# Editing a minibinder against the esterase BesA

The starting design was a 64-residue minibinder that laid one strand along a strand of its target, the ferri-bacillibactin esterase BesA from Bacteroidota.

Target sequence, possibly a single domain: MDLLRLGHLSGELFKEIDQRYRTKAEKTILGESAAGLFVLETFFLEPELFTNYIAFDPSLWWNDHYLVRTAKANLEKNKPVEKKLWFAGSNATDIAPYTKELAAILTENKDEALKWRYADEPNEVHTSIFRATKEKALIWALNP

Starting binder: MEEEVIVIIVDDDGEVKIIFFGGDDSLKDIIDILKKYFPNTKVTVESDPNGNFYIVTIKREKKK

Computed backbone of the complex, before any changes:
Amino acid sequence: MDLLRLGHLSGELFKEIDQRYRTKAEKTILGESAAGLFVLETFFLEPELFTNYIAFDPSLWWNDHYLVRTAKANLEKNKPVEKKLWFAGSNATDIAPYTKELAAILTENKDEALKWRYADEPNEVHTSIFRATKEKALIWALNP
Amino acid sequence: MEEEVIVIIVDDDGEVKIIFFGGDDSLKDIIDILKKYFPNTKVTVESDPNGNFYIVTIKREKKK
Repeated sequence: MDLLRLGHLSGELFKEIDQRYRTKAEKTILGESAAGLFVLETFFLEPELFTNYIAFDPSLWWNDHYLVRTAKANLEKNKPVEKKLWFAGSNATDIAPYTKELAAILTENKDEALKWRYADEPNEVHTSIFRATKEKALIWALNP
Repeated sequence: MEEEVIVIIVDDDGEVKIIFFGGDDSLKDIIDILKKYFPNTKVTVESDPNGNFYIVTIKREKKK
């Protein structure tokens, strides 16, 4: 499934999920690679849709790493209050620099209402990082 | 799970719903992890009528 297809599904389906589960306490979204980029895009642009965001090896290189370039501005504009963000970066050369840069931006963002964690995994590759970290991510995200 | 998006919803009663988009490569693994944290649960699986996703419900079994 490409990003365009995911974008179409999210526009209608996430509205339906939000309407059906509006009274639910917590909603978690997770994805890897291209889906991980989609998760981060949702976090930065529409943080009210979910409570917890999990991205494994997100394709942050996409579109000249625009999510990293705009991250500080989006954090200020959309203010993810009472949200949790977990993301992991493997040793992939088109992933690792951008997940590290994103972590640096979040470190400088002193918003205590955002809980976040970066898993730097230099011993994992793109195809192994989800399996290596998925349990840790879920435990962290779902634990109060 | 390259293009798989997973949504996990936990309600106030502790019922867990999992929505899988794009495929089910991670389906069993995610269910197994959640069962560690929500023991004594019943699992049901529903398919979207249009075939775009799966909904997995994990519900605590009543002790009565």

All structures and binding changes here were computed, and none was measured in the lab.

In the binder's first strand, I6, I8 and V10 made backbone hydrogen bonds with target L30, T28 and E26, respectively. Its second strand rested against target L13, I17 and Y21. Its helix set I33 against target L138, flanked by salt bridges from D29 to target K134 and from K36 to target E135.

Each round edited the template, meaning the best design so far. Residues belong to the binder unless marked as the target's.

## Round 1: I6A, V7F, I30H

I6 lay against target L30, V7 against target I29 and F50, and I30 grazed target F130 and L138. For this variant, we'd expect binding to be far weaker than the template's. No reliable pose emerged to show which edit mattered.

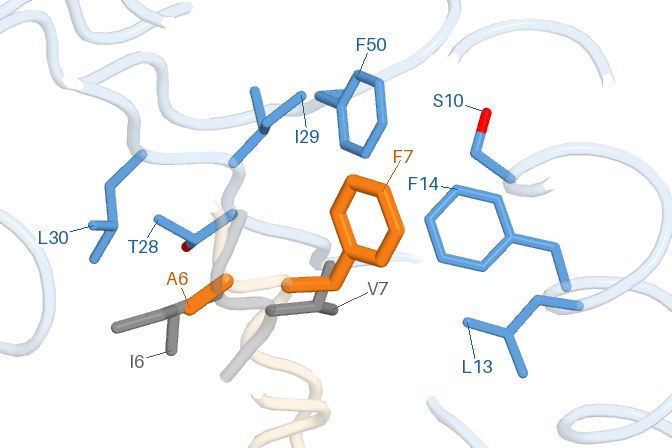
V7F and I6A near target I29, L30 and F50, with old side chains gray, new ones orange and target residues blue. Dashes in these pictures mark polar contacts in a single prediction; the text goes by what most predictions agree on, which may be fewer bonds.

## Round 2: E3F, V7D, Y37D

E3 touched target M1, V7 target I29 and F50, and Y37 target I139. Applied to this binder, the edits were predicted to be highly detrimental to binding. The binder could not be placed with confidence. Burying aspartate among nonpolar side chains at position 7 was one plausible cost.

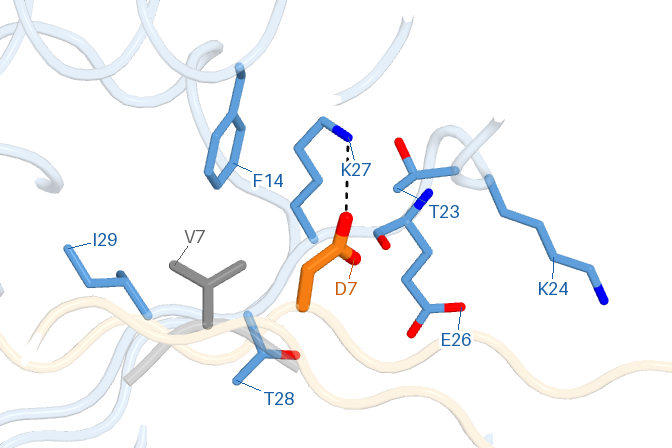
V7D near target F14, T28 and I29.

## Round 3: I33R

In the helix, I33 nestled against target K134, E135 and L138. Placed in the template, I33R shifted predicted binding sharply for the worse, leaving no dependable pose. Arginine probably spoiled a nonpolar contact while bringing positive charge close to target K134.

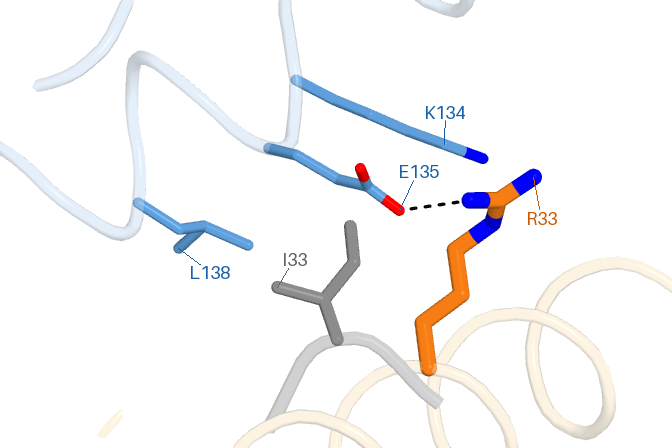
I33R beside target K134, E135 and L138.

## Round 4: I6M

I6 met target L30 through both backbone bonding and packing. The computed call for I6M was that binding was about flat, so the template stayed. In a shifted pose, M6 reached target L6 and A35, and V5 paired with the backbone of target E32. These gains may have offset V7's lost packing against target I29 and F50.

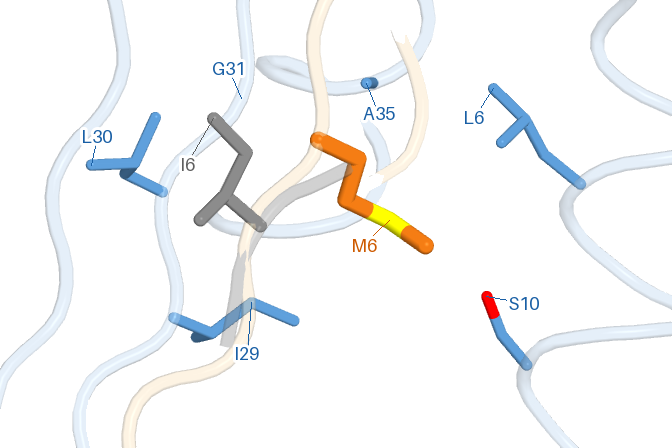
I6M among target L6, L30 and A35.

## Round 5: I6T, I9L, D11G

Along the first strand, I6 contacted target L30, I9 contacted target Y21 and K27, and D11 brushed target A25. The takeaway was that predicted binding deteriorated badly. No trustworthy pose remained. Glycine and leucine may have loosened the strand, though no edit was tested alone.

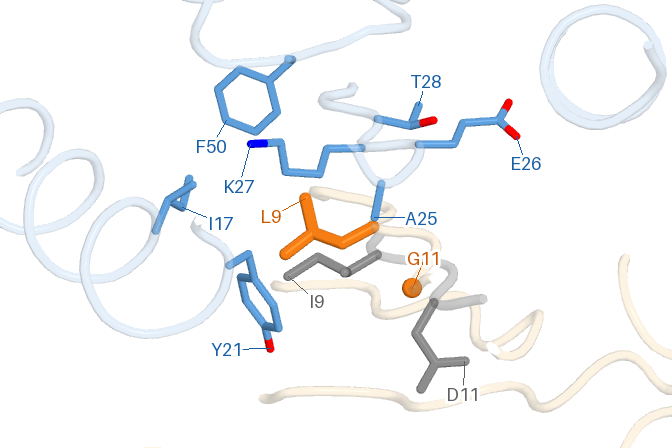
I9L and D11G near target Y21, A25 and K27.

## Round 6: S26K, Y37K, K62P

In the helix, S26 touched target F130 and Y37 target I139, while loop residue K62 had no lasting contact. One would expect this variant to bind more tightly than the template, and all three edits were carried forward.

K26 stayed against target F130 and added a salt bridge to target E32. K37 only skimmed target N143, and P62 remained unengaged. Lysine's long nonpolar stem and charged tip suit an aromatic ring beside an acid, making S26K a likely but unproven contributor.

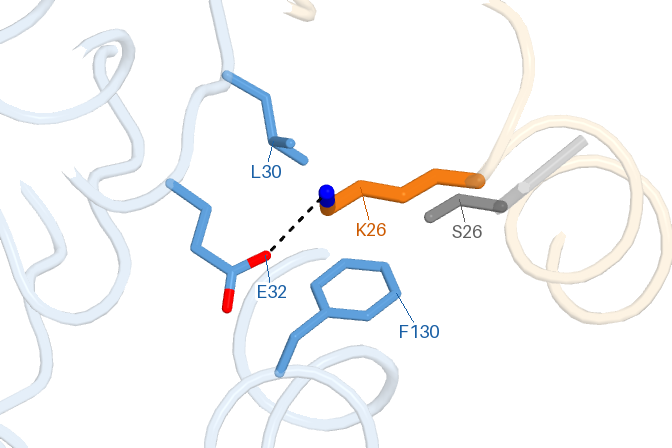
S26K beside target L30, E32 and F130.

## Round 7: D11E, I33L, L34I

I33 sat against target K134, E135 and L138, while D11 and L34 lightly touched target A25 and L142, respectively. We'd expect much weaker binding from this variant than from the template.

The helix positions kept their partners. E11 gained a backbone bond to target E26 but put two negative charges close together, and E2 and E3 lost target contacts. Repulsion may have contributed.

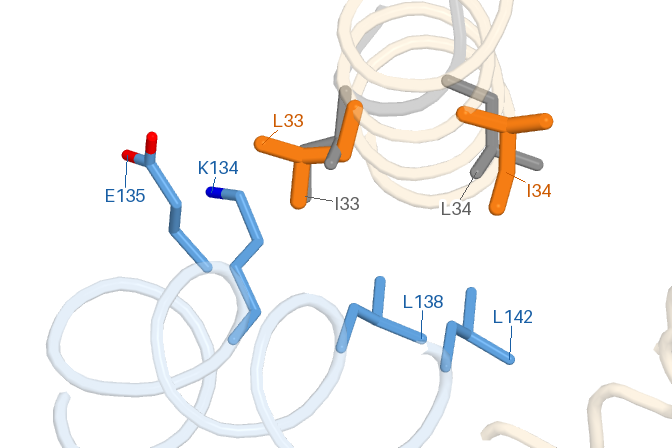
I33L and L34I near target K134, E135, L138 and L142.

## Round 8: E2Y, D11V, D29Y

E2 bonded to the backbone of target A35, which D11 also grazed, and D29 formed a salt bridge with target K134. Together, the edits were predicted to be severely detrimental to binding. Without a credible pose, removal of that bridge was only a candidate explanation.

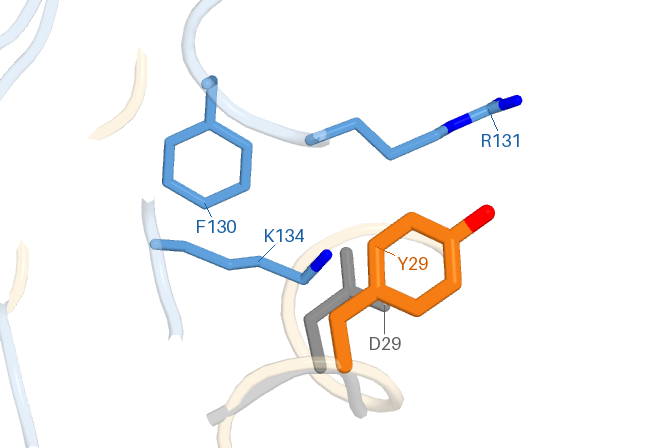
D29Y near target F130, R131 and K134.

## Round 9: V5L, D29E

V5 packed against target I29 and F38, and D29 against target F130 and K134. In the template, these longer side chains moved modelled binding far in the unfavorable direction.

The pose shifted, with L5 meeting target L30, E32 and F130, and E29 bridging target R131 and K134. Backbone bonds from E2 to target A35 and from I6 to target L30 disappeared, perhaps outweighing the gains.

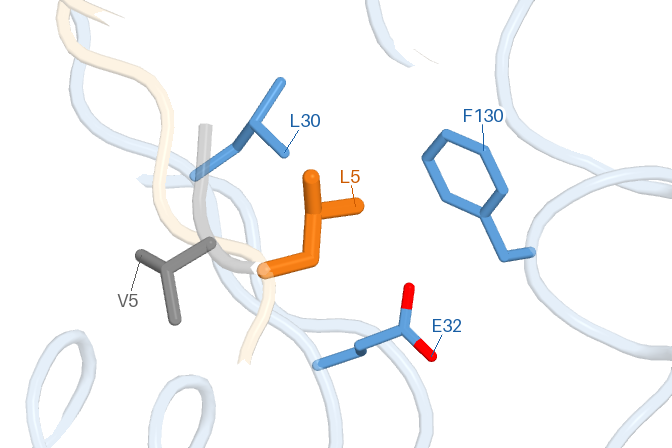
V5L near target L30, E32 and F130, with the old binder laid onto the new pose.

## Round 10: D11K

Near the end of the first strand, D11 made only glancing contact with target A25. The predicted call for D11K was that binding was up, and it entered the template.

K11 still only grazed target A25, while K37 gained packing against target L142 and some other contacts fell away. The contacts did not clearly explain the gain, but positive charge may have suited nearby target E26.

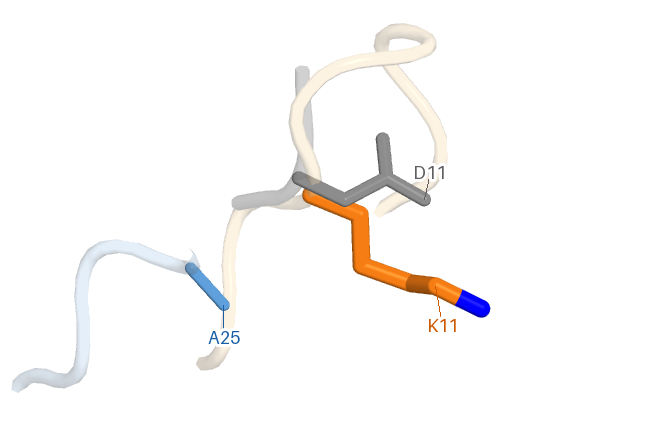
D11K beside target A25.

## Round 11: M1S, I6M

M1 had no persistent contact, and I6 still paired with target L30. The takeaway this time was that predicted binding improved, so both edits were kept.

S1 stayed unengaged, while M6 packed against target L6 and A35. The strand pairing slid by one residue, so that V5, V7, I9 and K11 bonded to the backbones of target E32, L30, T28 and E26. E4 also gained a hydrogen bond to target H126. The new register plausibly helped, but I6M alone had been neutral in round 4, so the gain may have depended on M1S or the intervening edits.

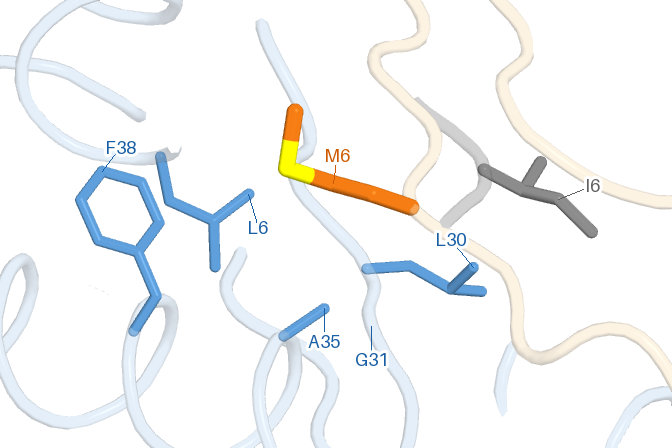
I6M near target L6, L30 and A35, with the old binder laid onto the new pose.

## Round 12: V7L

V7 now paired with target L30 and packed against it. One would expect the V7L variant to bind about as tightly as the template, and it was not adopted. L7 preserved both interactions, suggesting room for a slightly larger aliphatic side chain.

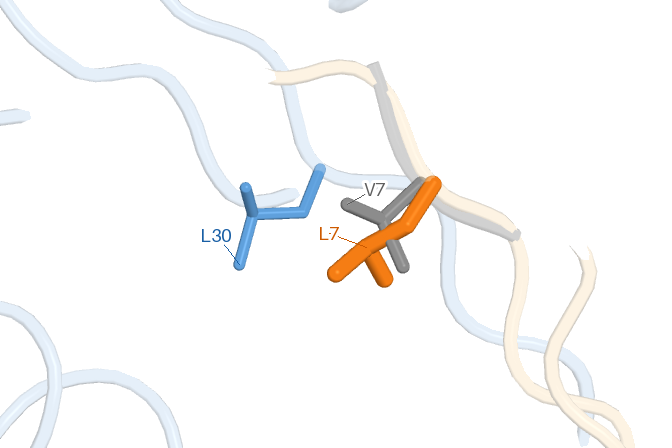
V7L against target L30.

## Round 13: V5L, F21V, I31V

V5 engaged target E32 and F130, second-strand F21 covered target L9 and L13, and I31 had no regular partner. For this variant, we'd expect binding far below the template's.

L5 kept its backbone pairing, but V21 scarcely reached the target leucines, and E4 lost its bond to target H126. Shrinking the aromatic side chain may have uncovered a nonpolar patch, though V5L could also have contributed.

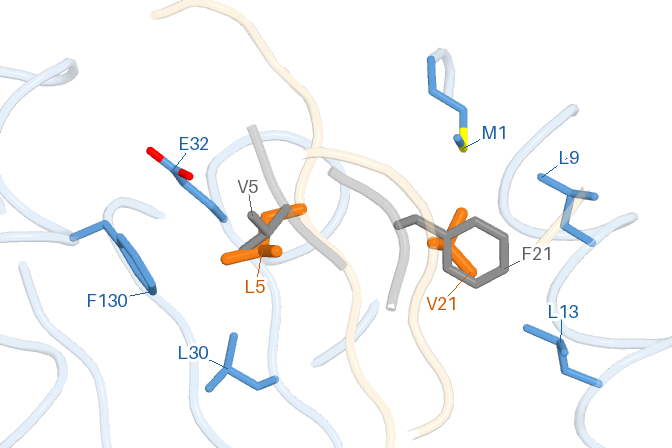
V5L and F21V near target L9, L13, E32 and F130.

## Round 14: K26W, I30V

K26 bridged to target E32 and touched target F130, while I30 contacted target F130 and L138. Applied here, the pair was predicted to harm binding greatly. W26 retained packing but could not form the salt bridge, and V30 no longer reached target F130. Either loss could have mattered.

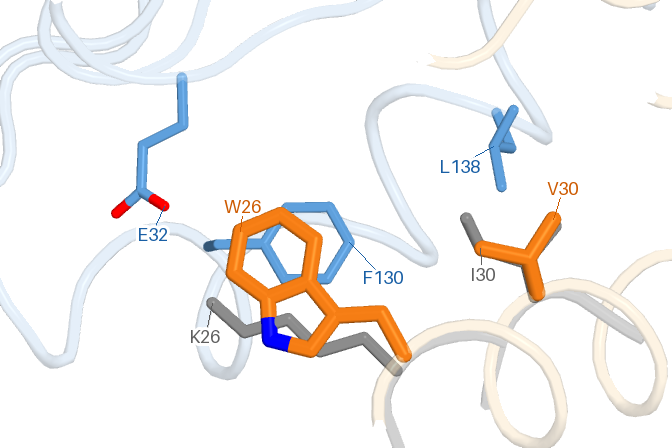
K26W and I30V near target E32, F130 and L138.

## Round 15: F38Y

The binder's loop residue F38 rested on target P144. Placed in the template, F38Y left predicted binding roughly where it was and was set aside. Y38 only brushed target L142, suggesting that the original ring contact contributed little or was compensated elsewhere.

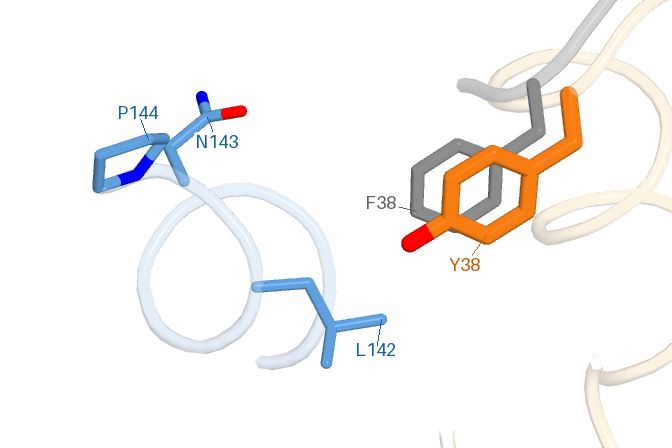
F38Y near target L142, N143 and P144.

## Round 16: I9N, K37V

I9 paired with target T28, and K37 hydrogen-bonded to the backbone of target L142. The computed call was that binding was down steeply.

N9 kept the pairing, while V37 exchanged the hydrogen bond for packing against target I139. That exchange, or asparagine's poor strand propensity, may have been responsible.

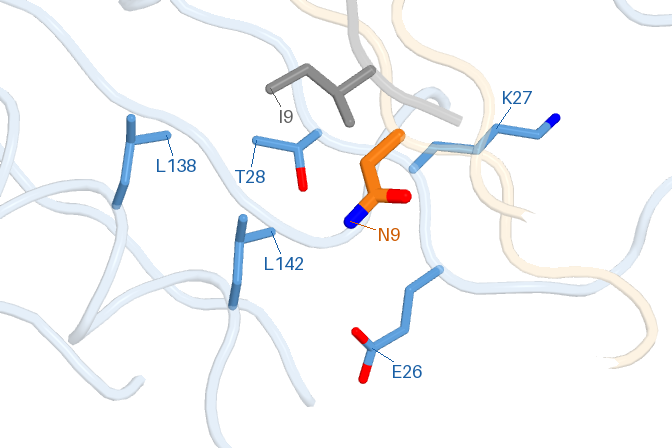
I9N near target T28, L138 and L142.

## Round 17: I9T, K11R

I9 paired with target T28. K11 held target E26 by backbone bonding and a salt bridge, and also bonded to target P144. The takeaway was a large deterioration in predicted binding.

T9 merely grazed target E26 and K27, and R11 target A25. This end of the strand seemed to have come unpaired despite keeping its positive charge, and either edit could have been the cause.

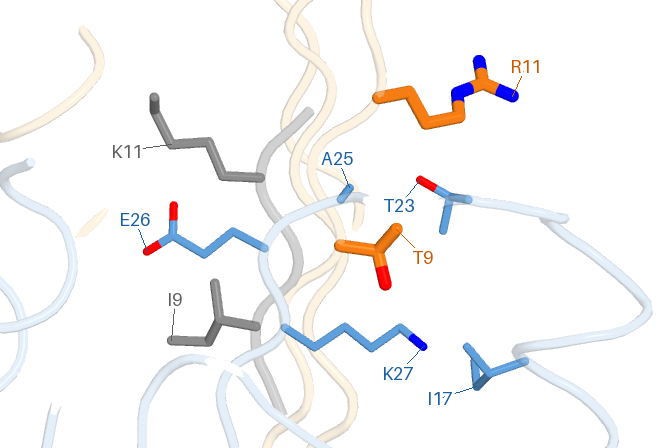
K11R and I9T near target A25, E26 and K27, with the old binder laid onto the new pose.

## The resulting design

The best design was the round 11 template, carrying M1S, I6M, D11K, S26K, Y37K and K62P. It was predicted to bind far better than the start, with a confidently modelled interface.

Final binder: SEEEVMVIIVKDDGEVKIIFFGGDDKLKDIIDILKKKFPNTKVTVESDPNGNFYIVTIKREPKK

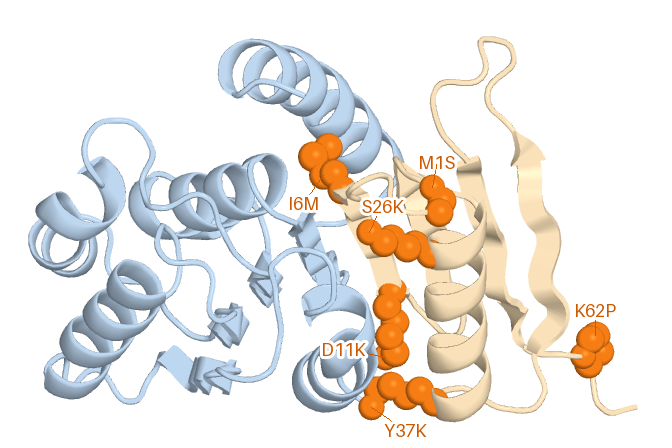
The whole final complex, with the target pale blue, the binder pale orange and changed side chains as orange spheres.

## What this target wants from a binder

The predictions favored a strand paired with target E26 through E32 by binder positions 5, 7, 9 and 11. Valine suited position 5, valine or leucine 7, isoleucine 9, and lysine 11, opposite target E26. Nonpolar M6, I8, I19 and F21 covered the patch around target L6, L9, L13 and I17.

On the helix, they favored isoleucines at 30 and 33 against target L138, surrounded by complementary charges: K26 for target E32, D29 for target K134 and K36 for target E135. K37 added a bond to the backbone of target L142.

The clearest edit to avoid was arginine at 33. Combined edits also argued against leucine at 5, polar residues at 9, smaller side chains at 21 and 30, and aromatic replacements for the charges at 26 and 29, although none of those was tested alone.